# Editing a minibinder against a bacterial sucrose phosphatase-like domain

This site on a bacterial sucrose phosphatase-like domain-containing protein posed a problem of mixed chemistry. Hydrophobic side chains lay among charged residues and exposed backbone, so a binder had to cover the greasy patches without leaving polar groups buried and unpaired.

Target sequence: MKARLVCTDFDGTLAGENPEEPLAPEFFRWLSQSRKKAEIAWVIATGRSWESLREALVFHQAPTMPDWIITVEREIHQIKEGEAQSLEAWNKCCTETHQALFGRHGALLERIEREIGSTDEVTVIPDAGAIGLVAGSQKSIDRTHALVSEIIREHPEISTVRNGPYFRFAHVDYHKGSCLAEIQKLLDLAPSSTFIAGDNLNDLPMLQRKFGHYLACPSNSVPEVLTQVRNEGGYLAQQEAGAGIAEALFHWFPLSA

Starting minibinder, 63 residues: MKKYTLEEQTEIIRRYANAFINVSGKAGASMLLSPVPLFPPGFDKELFKKVRREVYEEYKASQ

Structure prediction before any mutation:
């Protein structure tokens, strides 16, 4: 068994609660040692923009950069010499698709803002070419997300992307999973050599066996992720964040017997 | 694109930051010290950093 592609979320997956601790030291030890014996592409799949992710990597003192990034859950960049180079064909199609989607559904988005965003617990902000909604409690965000899901149910081309107290809108075809598949196509790498780890609701689209046969989540994962990783035959780590991801990697791809 | 006054931005940033604390506890508060995952277009970046730090200090003081 060999990992040729390692795709990880960042927040809550590699980066833990304490920003003053070294970032995922066992993950980077595994990566460094494994790269002595094979080429391994490291992909970060995040809801962050590149600018935000770059700042976070510096803040957390990451020992090395990823080879590829999936940003805003839908855009792809290759990292060369510390700089992001846009995957122009994909990102152009992504931008055009989302502009068209949000243009067609402008009235629907205005309705959501009017009907949902008028409550004291919900704040609407501009995000990702449309709007995002944040709510002040778990109960409030769950209720809000359910109401919005009902409103958009007749529009199967619209999806929601949720992380904690917040969600935004995207085209159903653009998510961490479809971006990862595009990277796999470019690198000529299969799901059978792909490891994928995540901890939150926005990771569910990539946490499927069709994208990677080695699926993992840390112990701090939300219940939906725990359930999906288990149902997909993945590894539920006992450790949190990056320690949990390293636990999964050492489980499947030990450095030596 | 809607423009927000600095007062409107401050209120939104405070609600956002407190929402992460309310949903994620210590982990949510700790994220306020790192670069924010979501940065709304058109918001003042220095204000965003300042207000997130203020919310974190309030949380720490309440512990």

The structures and binding outcomes were all predicted by computer, and none was measured. Every edit was made in the binder, and each candidate was compared with the best design so far.

## P37D

P37, in the binder's loop between helices 2 and 3, rested against target R48. With aspartate there, computed binding stayed about level, and the edit was dropped. D37 gained hydrogen bonds to target S49 and S52, but neighbouring binder residues lost contacts, which may have cancelled any benefit.

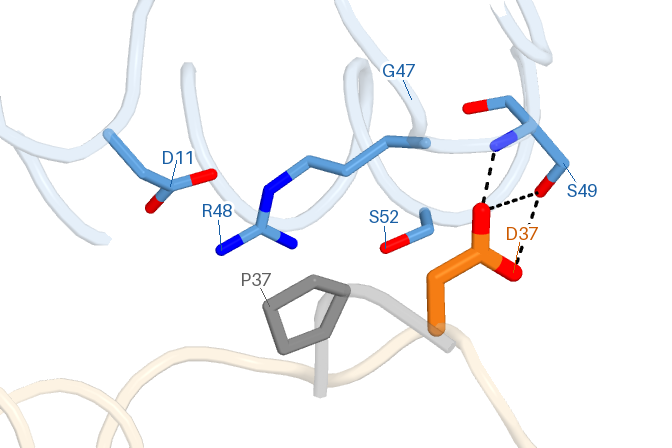
P37D beside target R48, S49 and S52, with the old side chain gray, the new one orange and target residues blue. Only one of the repeated predictions is pictured each time, with dashes for its possible hydrogen bonds; the text follows the consensus of the predictions, so the two can differ.

## P41D

Farther along that loop, P41 lay against target P126. The aspartate candidate ranked higher and became the best design so far. D41 hydrogen-bonded to the backbone of target P126, A128 and G129, despite the like charge of nearby D127. Binder S30, L33 and F43 also gained packing, so the benefit may have come partly from better overall seating.

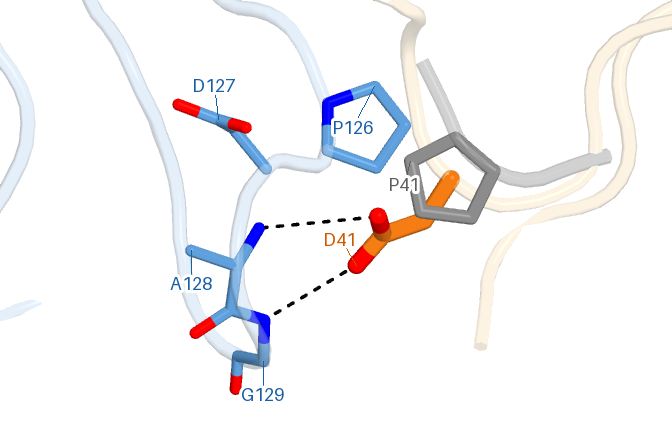
P41D with target P126, D127, A128 and G129.

## R15K

R15, on binder helix 1, only grazed target V122 and T123. Lysine left the ranking essentially unchanged and was not kept. It brushed T123 and preserved the positive charge, which probably made the exchange easy to tolerate.

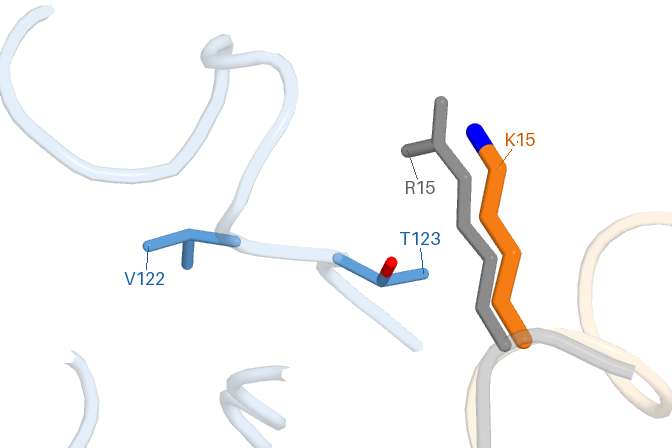
R15K near target V122 and T123.

## L33P and L38Y

L33 on helix 2 touched target P19 and F59, while loop residue L38 met target I125, D127 and Y166. The predicted effect of the pair was neutral, so both leucines stayed. Y38 hydrogen-bonded to target E73 and N163, whereas P33 barely reached F59. Their separate effects could not be resolved here.

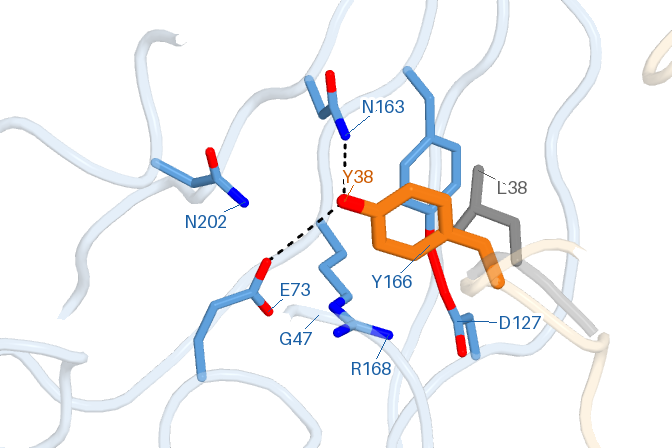
L38Y among target E73, D127, N163, Y166 and R168.

## F20V and D41W

F20 on helix 1 covered target P165 and Y166, and D41 engaged the target backbone from P126 to G129. Computed binding went down, and the pair was discarded. V20 reached only P165, W41 lay against target I125, and the binder shifted its pose. Either reduced packing or the bulky tryptophan could have been responsible.

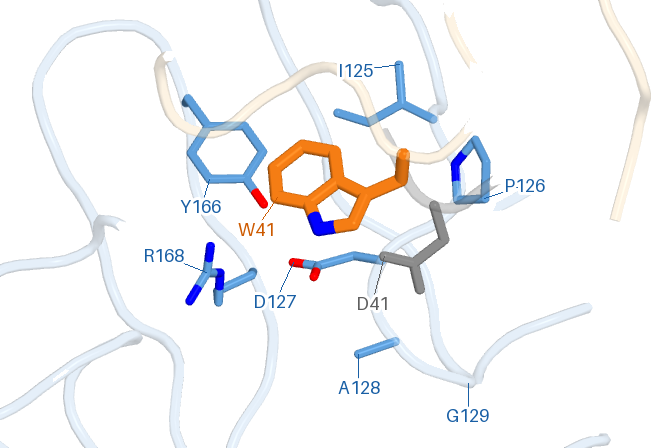
D41W with target I125, P126, D127, A128 and G129.

## Y16I and V36L

Y16 on helix 1 skimmed target V134, and the backbone of loop residue V36 hydrogen-bonded to target S52. This candidate was predicted to bind far more tightly, and both edits were carried forward. I16 lightly touched target I125 and V134, while the L36 backbone bonded to target R48. These modest changes did not explain so large a gain, although isoleucine may have suited the hydrophobic strand surface better.

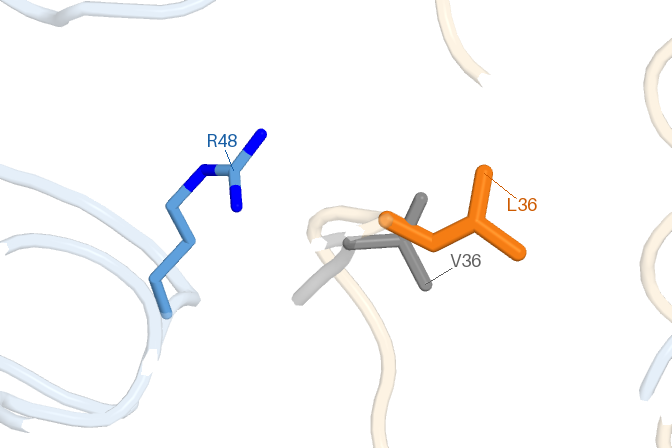
V36L next to target R48.

## N22H and L38P

N22 on helix 1 hydrogen-bonded to the backbone of target G136, and L38 sat against target I125 and Y166. The candidate ranked about the same and was set aside. H22 leaned on target S137, while P38 kept leucine's partners, suggesting that a smaller nonpolar residue could serve there.

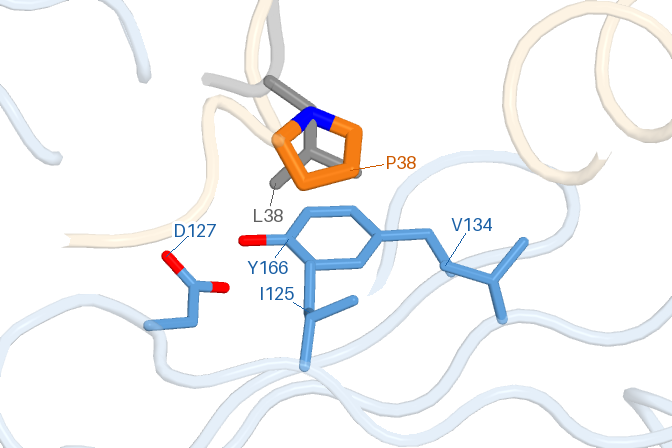
L38P with target I125, D127, V134 and Y166.

## L38Y

This time L38, still against target I125 and Y166, was edited alone. Tyrosine was predicted to weaken binding, so leucine remained. Y38 hydrogen-bonded to target N163 and touched Y166 and R168 but left I125, and binder R15 lost its bond to the target D120 backbone. Trading hydrophobic packing for a more polar setting may have been costly, though no net cost had appeared alongside L33P in the earlier design.

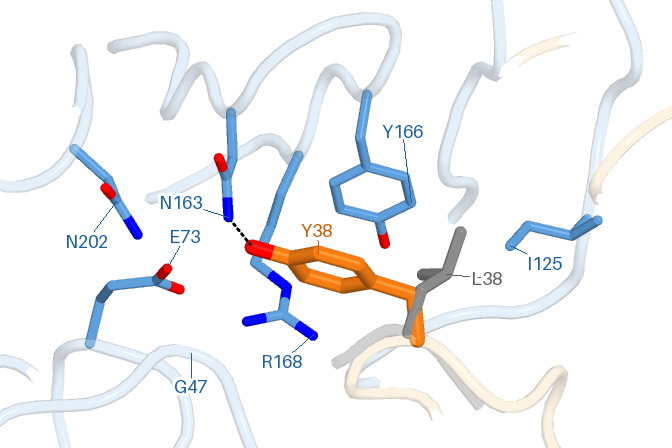
L38Y with target I125, N163, Y166 and R168.

## N22Q and P35G

N22 bonded to target G136, while P35, just after helix 2, touched target E55 and hydrogen-bonded through its backbone to target R48. The predicted effect was positive, and both edits joined the best design so far. Q22 scarcely reached G136, G35 kept the backbone bond, and binder R52 gained a salt bridge with E55. Removing the proline ring may have made room for that pairing, but neither edit was tested alone.

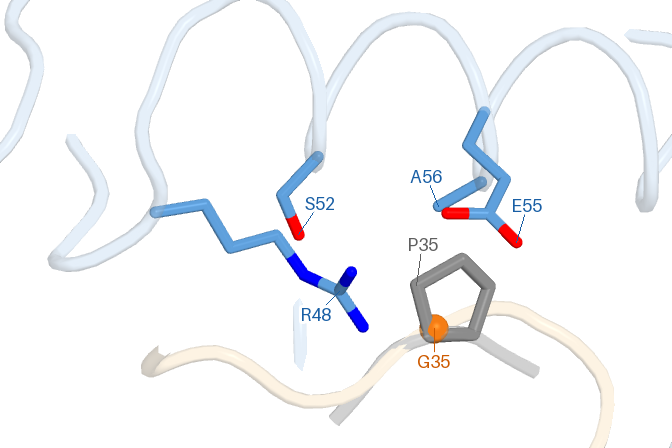
P35G beside target R48, S52, E55 and A56.

## A27H

A27 on helix 2 sat against target E17. Histidine made no clear difference to computed binding and was not adopted. It kept that contact and hydrogen-bonded to the backbone of target G16, a bond perhaps worth little more than those it replaced with water.

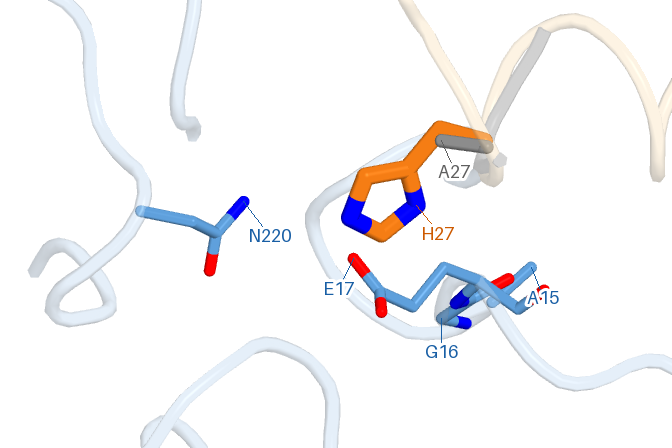
A27H near target G16 and E17.

## I16R and F20L

On helix 1, I16 now nestled against target I125 and V134, and F20 against target P165 and Y166. The candidate ranked far lower and was rejected. R16 retained only V134, and L20 only P165. A charge on a hydrophobic patch was a plausible cause, though loss of the aromatic ring could also have contributed.

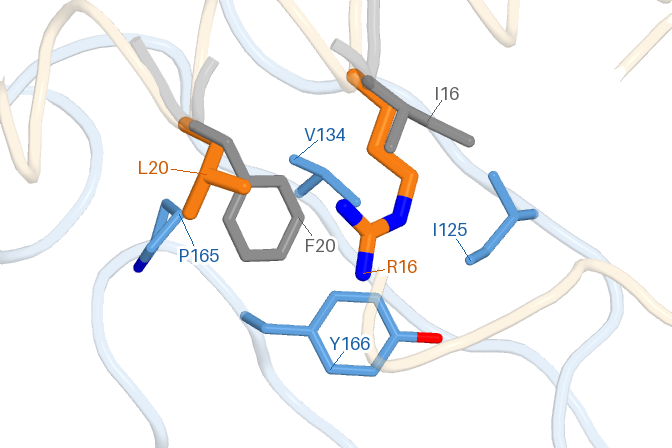
I16R and F20L with target I125, V134, P165 and Y166.

## D41V

D41 still hydrogen-bonded to the backbone of target P126, A128 and G129. Computed binding held steady with valine, and aspartate was retained. V41 kept the backbone bond to P126 but lost the others, implying that they were dispensable here, or were offset by repulsion from target D127.

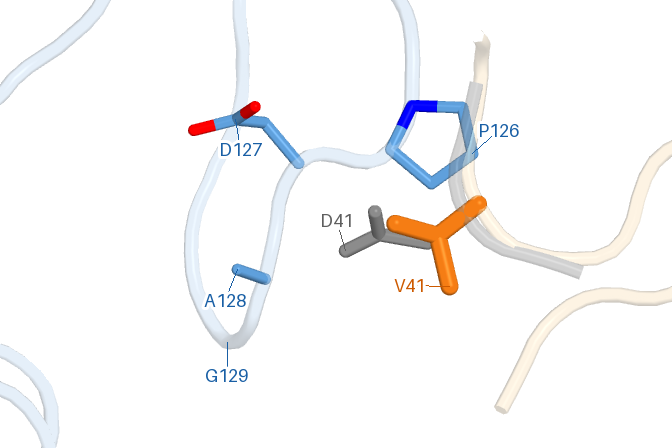
D41V alongside target P126, D127, A128 and G129.

## S34F

S34, at the end of helix 2, contacted target A56 and F59. The phenylalanine candidate ranked level with the best design so far and went no further. Its ring also reached target R48 and H60, but covering those polar side chains apparently added little.

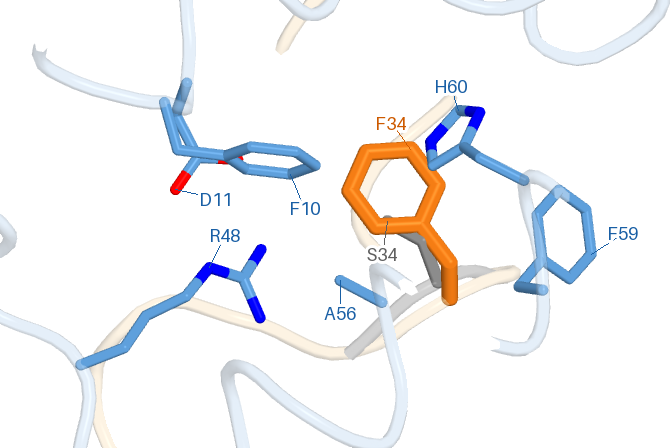
S34F among target R48, A56, F59 and H60.

## G35Q and P40F

In the binder loop, the G35 backbone bonded to target R48, and P40 lay across target I125 and P126. The predicted effect was strongly negative, and neither edit survived. Q35 kept the bond and touched target S52, but F40 left proline's partners and merely grazed target D127. Lost packing at position 40, or lost glycine flexibility at 35, may have unsettled the loop.

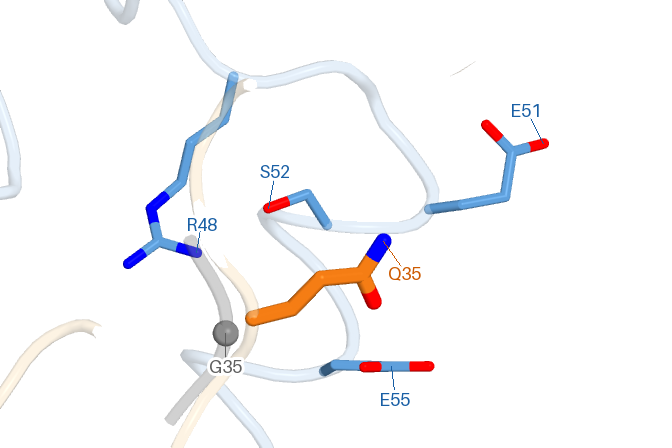
G35Q with target R48, E51, S52 and E55.

## V23Y and A27K

V23 on helix 1 fitted against target S137, Q138, G164 and P165, and A27 touched target E17. Predicted binding hardly moved, so the pair was left out. Y23 added hydrogen bonds to target G136 and R162, while K27 still touched E17. Binder I12, I16 and A19 lost existing contacts, possibly balancing the gains.

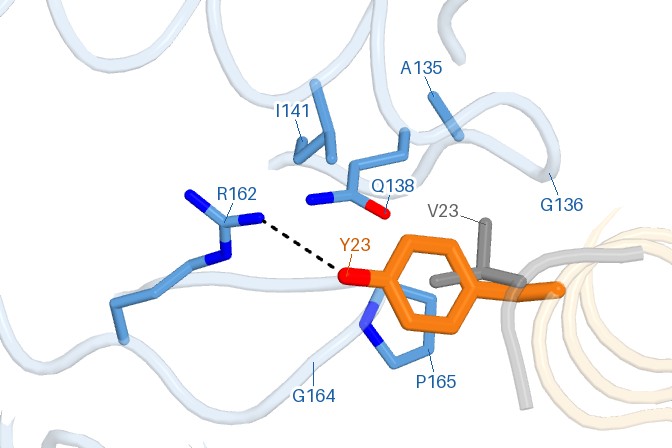
V23Y amid target G136, Q138, R162, G164 and P165.

## D41P

This edit restored the starting proline in place of D41, with its hydrogen bonds to target P126, A128 and G129. The ranking was much the same, and D41 stayed. P41 simply rested on P126, while binder S34 and P37 gained contacts with target R48. Aspartate's earlier advantage therefore seemed to depend on the surrounding sequence.

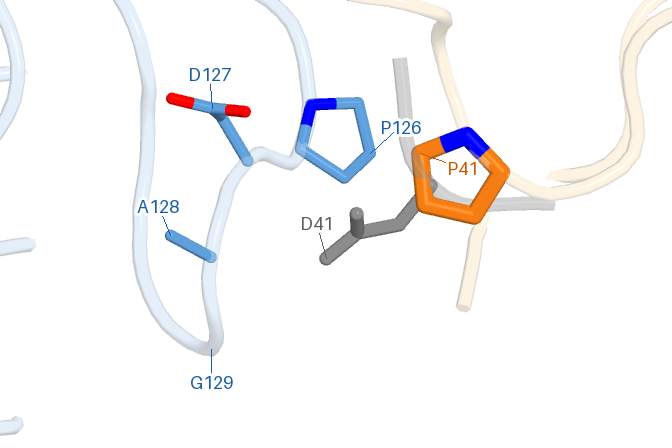
D41P beside target P126, D127, A128 and G129.

## The design with Y16I, N22Q, P35G, V36L and P41D

The best design overall was the candidate that added N22Q and P35G to the earlier P41D, Y16I and V36L. It ranked far higher than the start, and its interface was predicted with confidence.

Final sequence: MKKYTLEEQTEIIRRIANAFIQVSGKAGASMLLSGLPLFPDGFDKELFKKVRREVYEEYKASQ

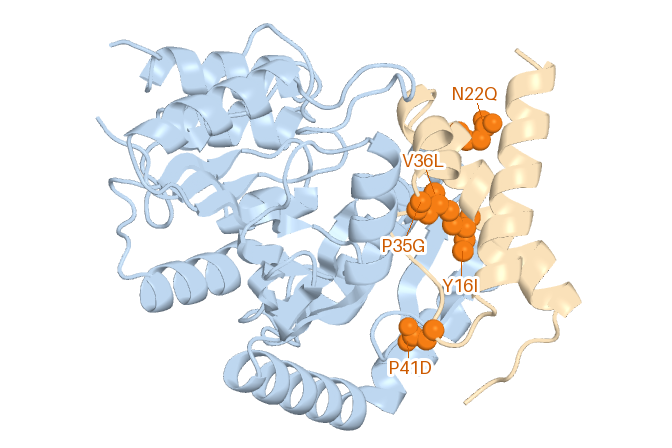
The whole final complex, with the target pale blue, the binder pale orange and side chains that differ from the start as orange spheres.

## What this target wants from a binder

The predictions favored nonpolar cover for the target's hydrophobic patches. On binder helix 1, that meant isoleucine at 16 against target I125 and V134, and phenylalanine at 20 against target P165 and Y166, flanked by the smaller A19 and V23. In the binder loop, it meant leucine or perhaps proline at 38, and proline at 40 over target I125 and P126.

Near target R48 and S52, the favored design made backbone hydrogen bonds through glycine at 35 and leucine at 36, while binder R52 paired with target E55. The edits at 35 and 36 each arrived with a partner, so their individual worth remained unknown. Position 41 ultimately accepted aspartate, valine or proline, and larger residues at 23, 27 and 34 added contacts without predicted gain.

The predictions disfavored tyrosine at 38 as a lone edit. They also disfavored a smaller residue at 20 combined with arginine at 16 or tryptophan at 41, and glutamine at 35 combined with phenylalanine at 40. Overall, they favored keeping the hydrophobic fit and the loop's seating over simply adding hydrogen bonds.